Nanobody replacements against a Spirochaetia gamma-glutamylcyclotransferase family protein

The site on this gamma-glutamylcyclotransferase family protein from Spirochaetia posed a mixed chemical problem. Acidic side chains lay among aromatic and aliphatic ones, largely on loops, so a binder had to cover greasy surface without stranding charged groups away from water. Structures and outcomes here were all computed, with the effect of each change inferred from a prediction and never measured.

Target sequence, possibly one domain of the protein: MHTVFVYGTLKRGFRLHDHMEGARFLAEGVLHGHRMHKITWYPAICADPEYRVYGELFEVDDAILEVLDEVEDRGILYERHLKTVDVLSLNHSGSIEMSEGSGPISEQIQAFVYIYMHPLEDGLIASGRFEK

Starting nanobody: QVQLVESGGGLVQAGGSLRLSCAASGFSISDLRMYWYRQAPGKEREWVAAINDDGSSTEYADSVKGRFTISRDNAKNTVYLQMNSLKPEDTAVYYCYVRWDGNYWGQGTQVTVSA

Modelled complex:
Amino acid sequence: MHTVFVYGTLKRGFRLHDHMEGARFLAEGVLHGHRMHKITWYPAICADPEYRVYGELFEVDDAILEVLDEVEDRGILYERHLKTVDVLSLNHSGSIEMSEGSGPISEQIQAFVYIYMHPLEDGLIASGRFEK
Amino acid sequence: QVQLVESGGGLVQAGGSLRLSCAASGFSISDLRMYWYRQAPGKEREWVAAINDDGSSTEYADSVKGRFTISRDNAKNTVYLQMNSLKPEDTAVYYCYVRWDGNYWGQGTQVTVSA
Repeated sequence: MHTVFVYGTLKRGFRLHDHMEGARFLAEGVLHGHRMHKITWYPAICADPEYRVYGELFEVDDAILEVLDEVEDRGILYERHLKTVDVLSLNHSGSIEMSEGSGPISEQIQAFVYIYMHPLEDGLIASGRFEK
Repeated sequence: QVQLVESGGGLVQAGGSLRLSCAASGFSISDLRMYWYRQAPGKEREWVAAINDDGSSTEYADSVKGRFTISRDNAKNTVYLQMNSLKPEDTAVYYCYVRWDGNYWGQGTQVTVSA
């Protein structure tokens, strides 16, 4: 089983989410140090310490991960990297929350992220949120 | 049927020029980012250039920057690669690529640059 962070059209309610069939939604998350751009109908991200990206964390098996590598054309358009993602909320068995005086405990998770392989100069989405 | 067809390859001496074309059919390129890749003998396929939907933004690999120019004619549903000051290391099969509702490649066109 693997954790993936998706920030674009693989998110729930988006165009390509059917490729996530069988994946388990874990939480929303934030990937710091990355900048988002609109490519066409889909976004891409690259490293930039001044920005952050918002997205969703899913648990996937090897079969789904292989489908995602094909959908993202791994090695051609995107590369898959392991990144630390801040968890905004947990949906299932991943909760470590202790509500004792100061509120929920934030946590981080390692997740695979698809990072665009080429220069990105136009189409900045400064919010880091890909919306319909 | 979605199809990309490259043309314009050939044999050219070092310092020469070629212009490649990529004709798309079965879909419109007018709102899509388009790409050129190449694959030299015994090497992995590498990115060469990209152009956004209206041609206002272009990007190039360092190895071709200043020598190659990507362009498009959306009315003809076609992307071009003007290759100038060609070097033997530019010898490769050149491929057009697009991400539309899937990932699509053309068949490739051979470019051979003799010393």

Residues are numbered sequentially along each chain, not by an antibody scheme. Every replacement was in the binder, and each mutant was built on and compared with the incumbent, the best design up to that point.

The first mutant was R33M+W100D. In CDR1, Arg33 had rested on target Ile39 and formed a salt bridge with target Asp122, while Trp100 in CDR3 only grazed target Trp41. The pair was predicted to be deleterious. Met33 still reached Ile39, and binder Asp100 and Asp101 paired with target Arg15, but Asp122 lost its bridge and its hydrogen bond from binder Asn52. Those losses probably outweighed the gains.

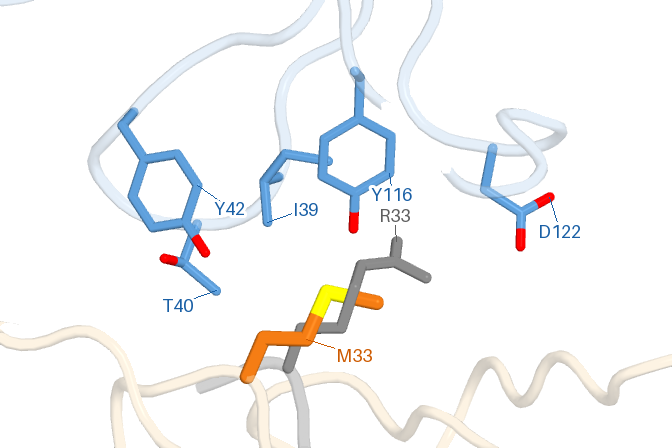
R33M is shown with target Ile39, Tyr116 and Asp122, with the old side chain gray, the new one orange and target residues blue. Only one of the repeated predictions is pictured each time, with dashes for its possible hydrogen bonds; some don't hold up in repeat predictions, and the text doesn't count them.

R99W+W100L changed neighbors in CDR3. Arg99 had lain against target Tyr42 and Leu77 and paired with target Glu72, and Trp100 had skimmed target Trp41. Predicted affinity fell sharply, and the model could not place the nanobody reliably. Exchanging a flexible cation for a rigid ring beside a carboxylate was a plausible cause, though Leu100 may have contributed.

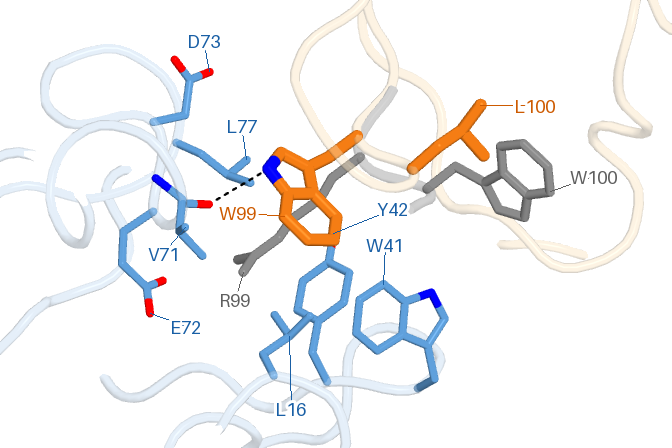
R99W+W100L is shown with target Trp41, Tyr42, Glu72 and Leu77.

D31I+R99K replaced Asp31, which brushed target Thr40, and Arg99, the partner of target Glu72. By the model, this mutant was much less likely to bind. Ile31 remained peripheral. Lys99 touched target Trp41, Tyr42 and Leu77 and bonded to the Val71 backbone, but missed Glu72, while binder Tyr35 slipped off target Tyr116 and His118. Positive charge alone apparently could not substitute for arginine's reach and broad hydrogen-bonding end.

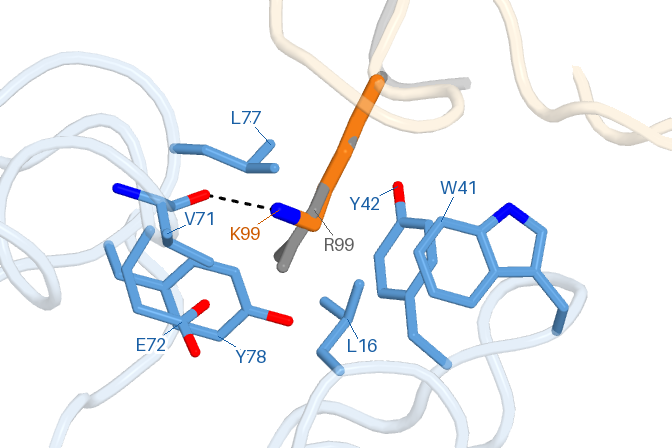
R99K is shown with target Trp41, Tyr42, Val71, Glu72 and Leu77.

S30D+T58A altered CDR1 and CDR2 residues that had no consistent contact with the target. It was predicted to diminish binding. Neither new residue made steady contact either, and the only shift was that binder Glu59 no longer sat near target Asp122. The contacts did not explain the result.

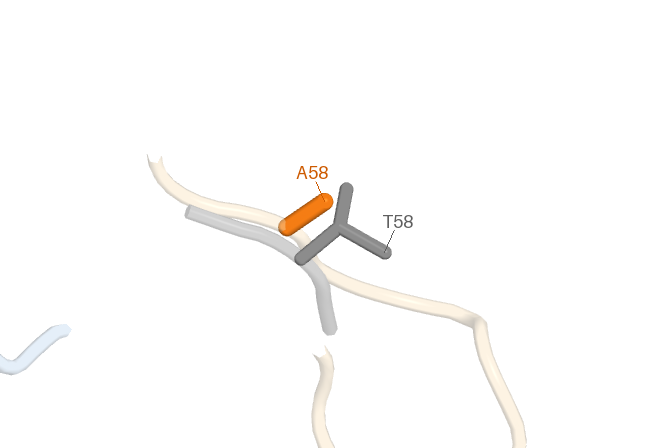
T58A is shown with no target residue near enough to draw.

W100D+N103Y replaced Trp100, at the fringe of target Trp41, and Asn103, which touched target Asp73 and bonded to the backbone of Glu70 and Val71. Predicted affinity rose, and this mutant became the incumbent. Asp100 hydrogen-bonded to Trp41, binder Asp101 gained a salt bridge with target Arg15, and Tyr103 lay against Asp73 without the backbone bonds. A small polar residue may have helped the loop approach Arg15, but the two effects could not be separated.

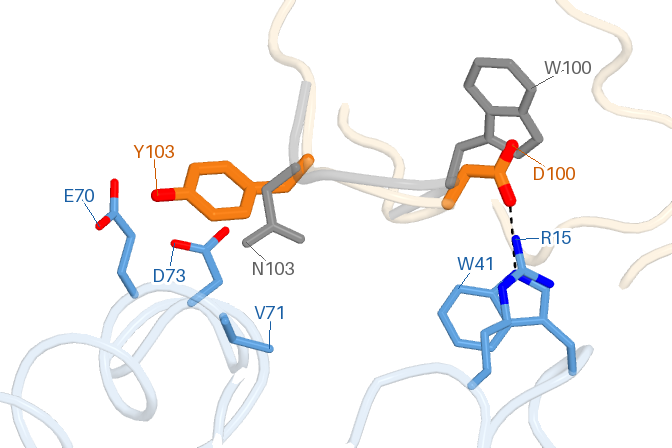
W100D+N103Y is shown with target Arg15, Trp41, Glu70, Val71 and Asp73.

N52D+D100F changed Asn52 in CDR2, which hydrogen-bonded to target Asp122, and Asp100, which bonded to target Trp41. The combination was predicted to be strongly deleterious. Asp52 set one negative charge beside another, and Asp122 lost its contacts with binder Arg33 and Ser57. Phe100 scarcely met Trp41. Repulsion probably unsettled the group around Asp122, compounded by the lost bond in CDR3.

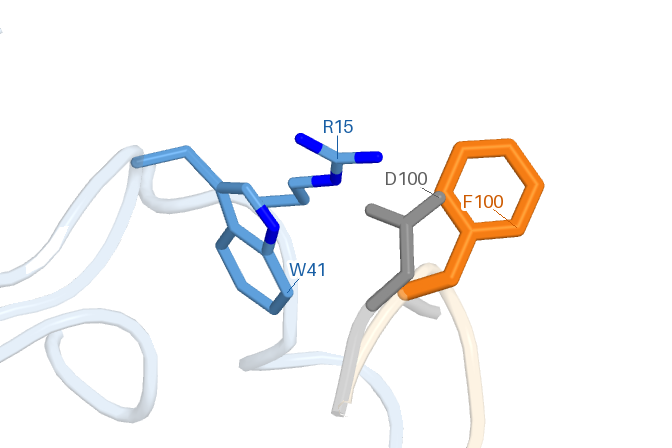
D100F is shown with target Arg15 and Trp41.

In S57T+Y97H, the outgoing Ser57 had leaned on target Asp122, while Tyr97 had bonded to target Asp73 and lain against it and Ile76. The model rated the mutant less likely to bind. Thr57 kept its contact, and His97 kept the bond while touching target Ile76 and Leu77. However, binder Asp100 lost its bond to target Trp41, and binder Glu59 neared the like charge of target Glu121. The smaller ring may have seated the nanobody differently.

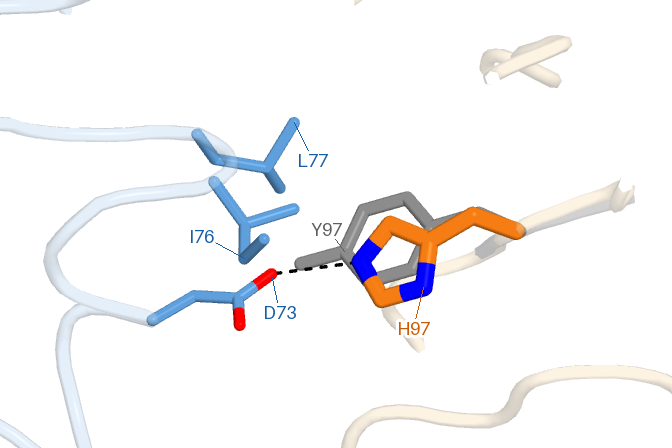
Y97H is shown with target Asp73, Ile76 and Leu77.

R33L+N52H replaced both the salt-bridging Arg33 and the hydrogen-bonding Asn52 at target Asp122. Predicted affinity fell steeply. Leu33 retained the contact with target Ile39, but His52 hardly reached Ile39 or Asp122, and binder Leu32 and Tyr35 lost their packing on target Thr40 and Tyr116, respectively. A new bond from binder Ser57 to Asp122 did not compensate. As with methionine, a hydrophobic residue at 33 seemed to do only part of arginine's job.

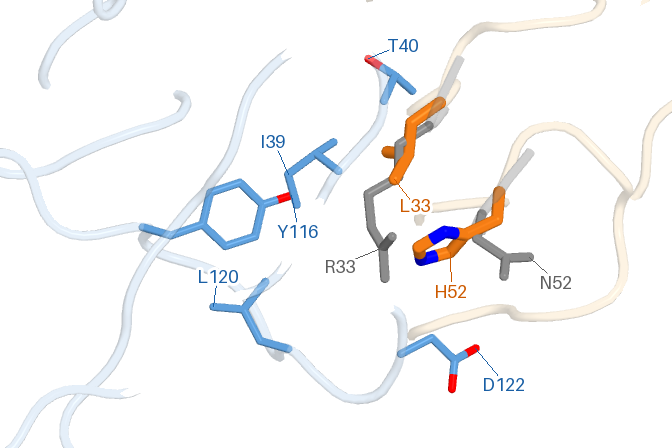
R33L+N52H is shown with target Ile39, Thr40, Tyr116 and Asp122.

L32Y+Y97V exchanged Leu32, which sat against target Thr40, and Tyr97, which engaged target Asp73 and Ile76. It was predicted to diminish binding greatly, and no dependable arrangement of the complex emerged. Valine could supply neither tyrosine's reach nor its hydroxyl, although crowding by Tyr32 was also possible.

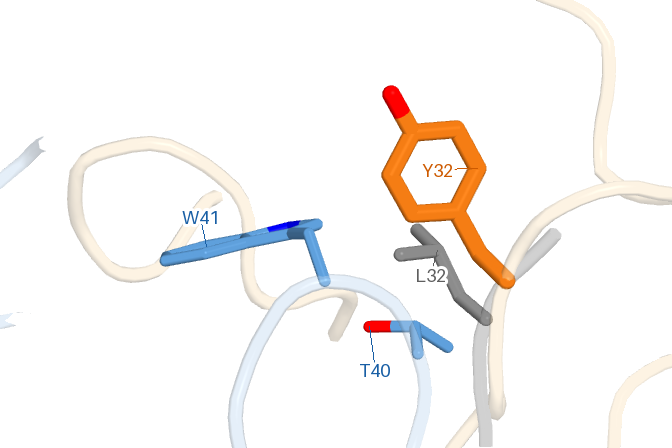
L32Y is shown with target Thr40 and Trp41.

D31S+E59Q removed two negative charges. Asp31 had lightly touched target Thr40, and Glu59 had rested on target Pro119, close to the like charge of Asp122. The pair was predicted to be beneficial and was carried forward as the incumbent. Ser31 stayed marginal, Gln59 kept the Pro119 contact, and binder Ser57 gained a bond to Asp122, though binder Leu32 loosened from Thr40. Relief of repulsion was a reasonable explanation, but an uncertain one, since Ser31 arrived too and several poorer mutants had also shed that close approach.

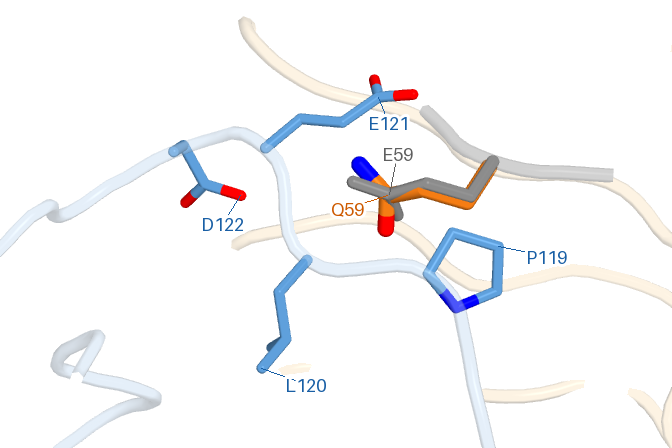
E59Q is shown with target Pro119, Glu121 and Asp122.

S31L+Y35F changed Ser31, at the edge of target Thr40, and Tyr35, which lay against target Leu77, Tyr116 and His118 and hydrogen-bonded to Tyr116. The mutant was far less likely to bind, by the model. Leu31 added no real contact, and Phe35 kept Leu77 and His118 but lost Tyr116. Binder Arg33 left target Asp122 for the Pro119 backbone. The missing hydroxyl was the likelier cause.

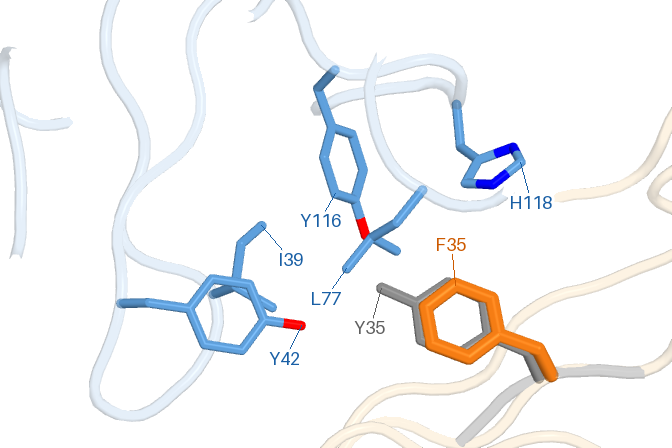
Y35F is shown with target Leu77, Tyr116 and His118.

S31E+N52D put acids in place of Ser31, barely in reach of target Thr40, and Asn52, a donor to target Asp122. Predicted affinity fell a long way. Glu31 stayed on the margin, while Asp52 again faced Asp122, which again lost the Arg33 bridge and Ser57 packing. Binder Asp100 also let go of target Trp41. The recurrence with a different companion replacement strengthened the case for repulsion at 52.

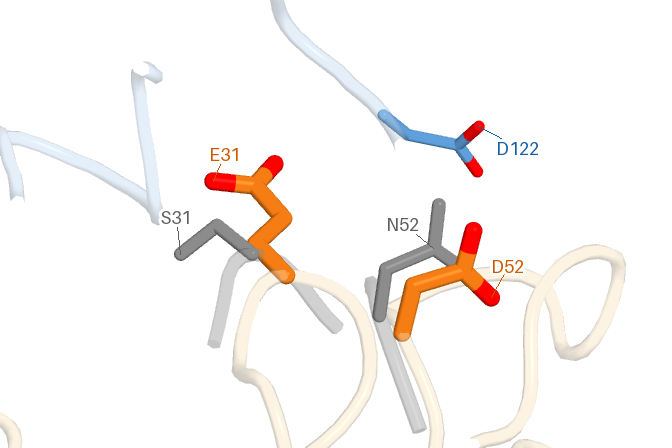
S31E+N52D is shown with target Asp122.

D100V+D101E altered two aspartates that both paired with target Arg15 in this incumbent, with Asp100 also bonding to target Trp41. The change was predicted to be neutral, and the incumbent stayed. Val100 bonded to Trp41 through its backbone, and Glu101 maintained a bridge to Arg15. Binder Arg99 gained contact with Trp41, as did binder Tyr103 with target Val71. An acid at 100 thus appeared dispensable, at least with these compensations.

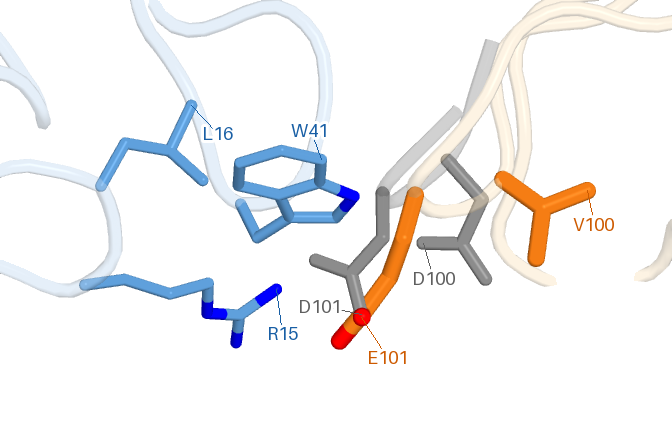
D100V+D101E is shown with target Arg15, Leu16 and Trp41.

D100W+Y103N restored the starting residues in place of Asp100, which engaged target Arg15 and Trp41, and Tyr103, which covered target Glu70 and Asp73. The reversal was predicted to diminish binding. Asn103 regained a bond to the Glu70 backbone, but Trp100 only brushed Arg15 and Trp41, and binder Asp101 lost its bridge. This supported the earlier gain without dividing the credit.

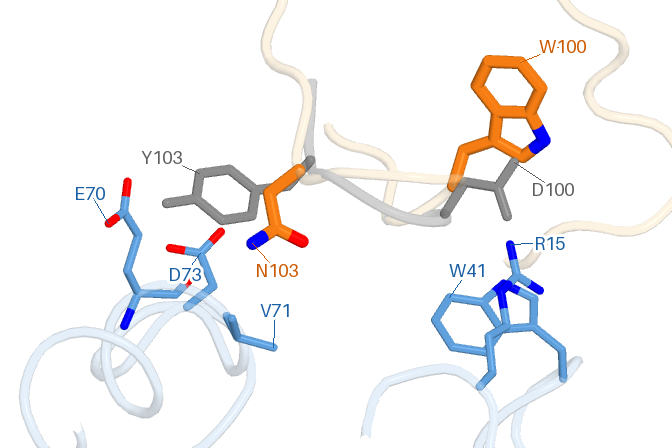
D100W+Y103N is shown with target Arg15, Trp41, Glu70 and Asp73.

Y97W+D100P replaced Tyr97, the partner of target Asp73 and Ile76, and Asp100, the partner of target Arg15 and Trp41. The model made binding much less likely and settled on no trustworthy complex. Tryptophan may have been too bulky, or proline may have distorted CDR3.

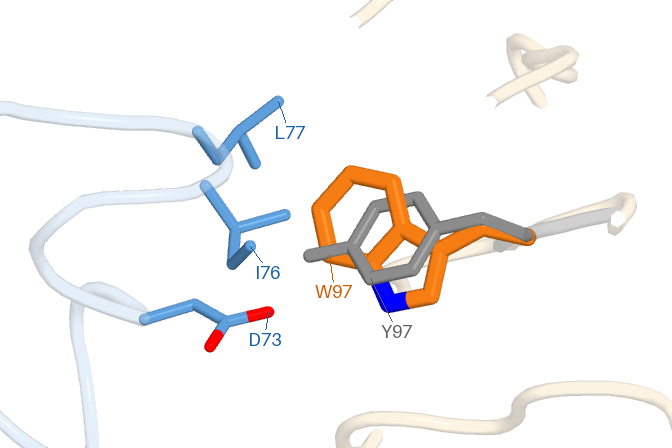
Y97W, with the mutant laid onto the earlier design's pose, is shown with target Asp73, Ile76 and Leu77.

L32S+Y35M changed Leu32, by then only skimming target Thr40, and Tyr35, which bonded to target Tyr116 and lay against Leu77 and His118. This was predicted to be deleterious. Ser32 remained peripheral, and Met35 kept Leu77 and His118 but not Tyr116. Binder Arg33 abandoned target Asp122 to bond with Tyr116 and the Pro119 backbone, and binder Asp100 lost its bond to target Trp41. Hydrophobic contact at 35 again seemed insufficient.

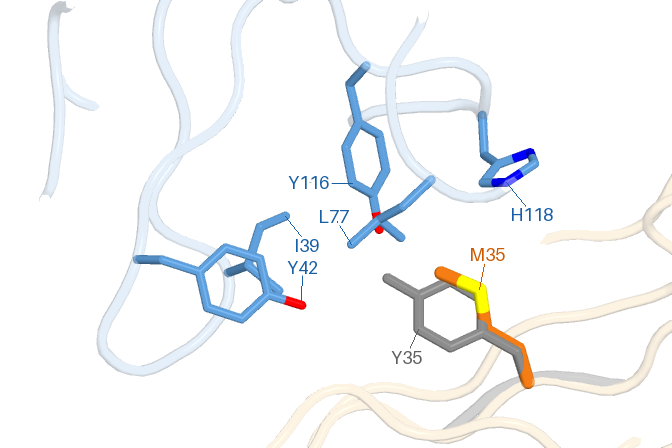
Y35M is shown with target Leu77, Tyr116 and His118.

Y97P+D100F removed the side chains that bonded to target Asp73 and Trp41, respectively, and touched target Ile76 and Arg15. Predicted affinity fell severely, and the nanobody's placement was too uncertain to assign contacts. Proline probably disturbed the strand entering CDR3, though phenylalanine at 100 had also appeared in an earlier steep decline.

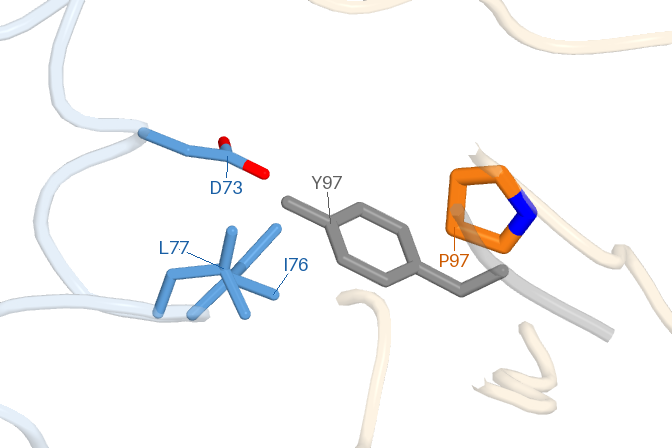
Y97P is shown with target Asp73, Ile76 and Leu77.

S31V+Y35F replaced Ser31, lightly touching target Thr40, and Tyr35, hydrogen-bonded to target Tyr116. It was predicted to be highly deleterious. Val31 stayed marginal, and Phe35 held target Leu77 and His118 but lost Tyr116, with no changes elsewhere. This pointed more directly to the hydroxyl, although both Y35F mutants also carried a hydrophobic residue at 31.

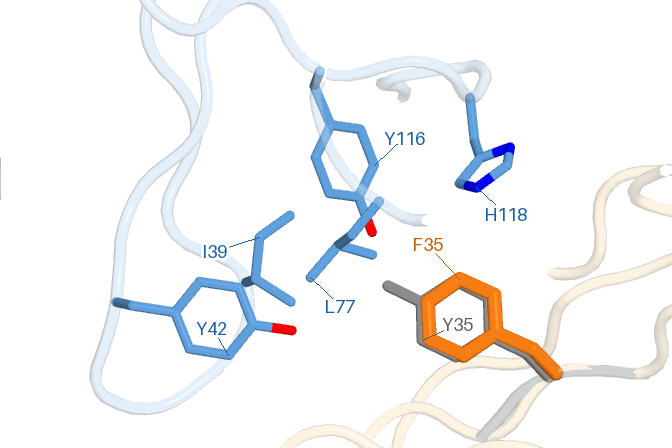
Y35F is shown with target Leu77, Tyr116 and His118.

The best design overall carried D31S+E59Q+W100D+N103Y. Its interface was modelled with confidence, and it was predicted to bind better than the starting nanobody.

Final sequence: QVQLVESGGGLVQAGGSLRLSCAASGFSISSLRMYWYRQAPGKEREWVAAINDDGSSTQYADSVKGRFTISRDNAKNTVYLQMNSLKPEDTAVYYCYVRDDGYYWGQGTQVTVSA

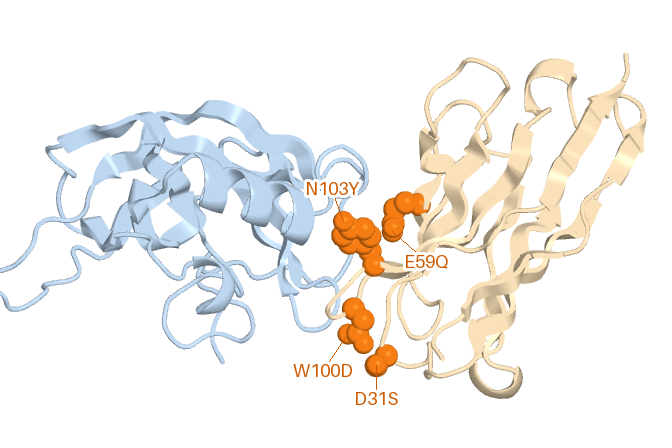
The whole final complex is shown with the target pale blue, the binder pale orange and the side chains that differ from the start as orange spheres.

With the caution that all replacements came in pairs, the predictions favored a binder that supplied polar partners around a hydrophobic patch. Target Asp122 was best served by binder Arg33, Asn52 and Ser57, with neutral glutamine nearby at 59. Target Leu77, Tyr116 and His118 favored Tyr35, hydroxyl included, while target Glu72 favored Arg99 and target Asp73 favored Tyr97. Near target Arg15 and Trp41, the predictions favored an acid at 101 and a compact aspartate or valine at 100, accompanied by Tyr103. Framework Tyr37, Trp47 and Trp105 covered target Ile76, His118 and Pro119, but were never varied.

The predictions disfavored an acid at 52, a purely hydrophobic residue at 33 or 35, every substitute tried at 97 and 99, and large aromatics at 100. Preserving a side chain's packing or charge was generally not enough when its particular polar bond to the target was lost.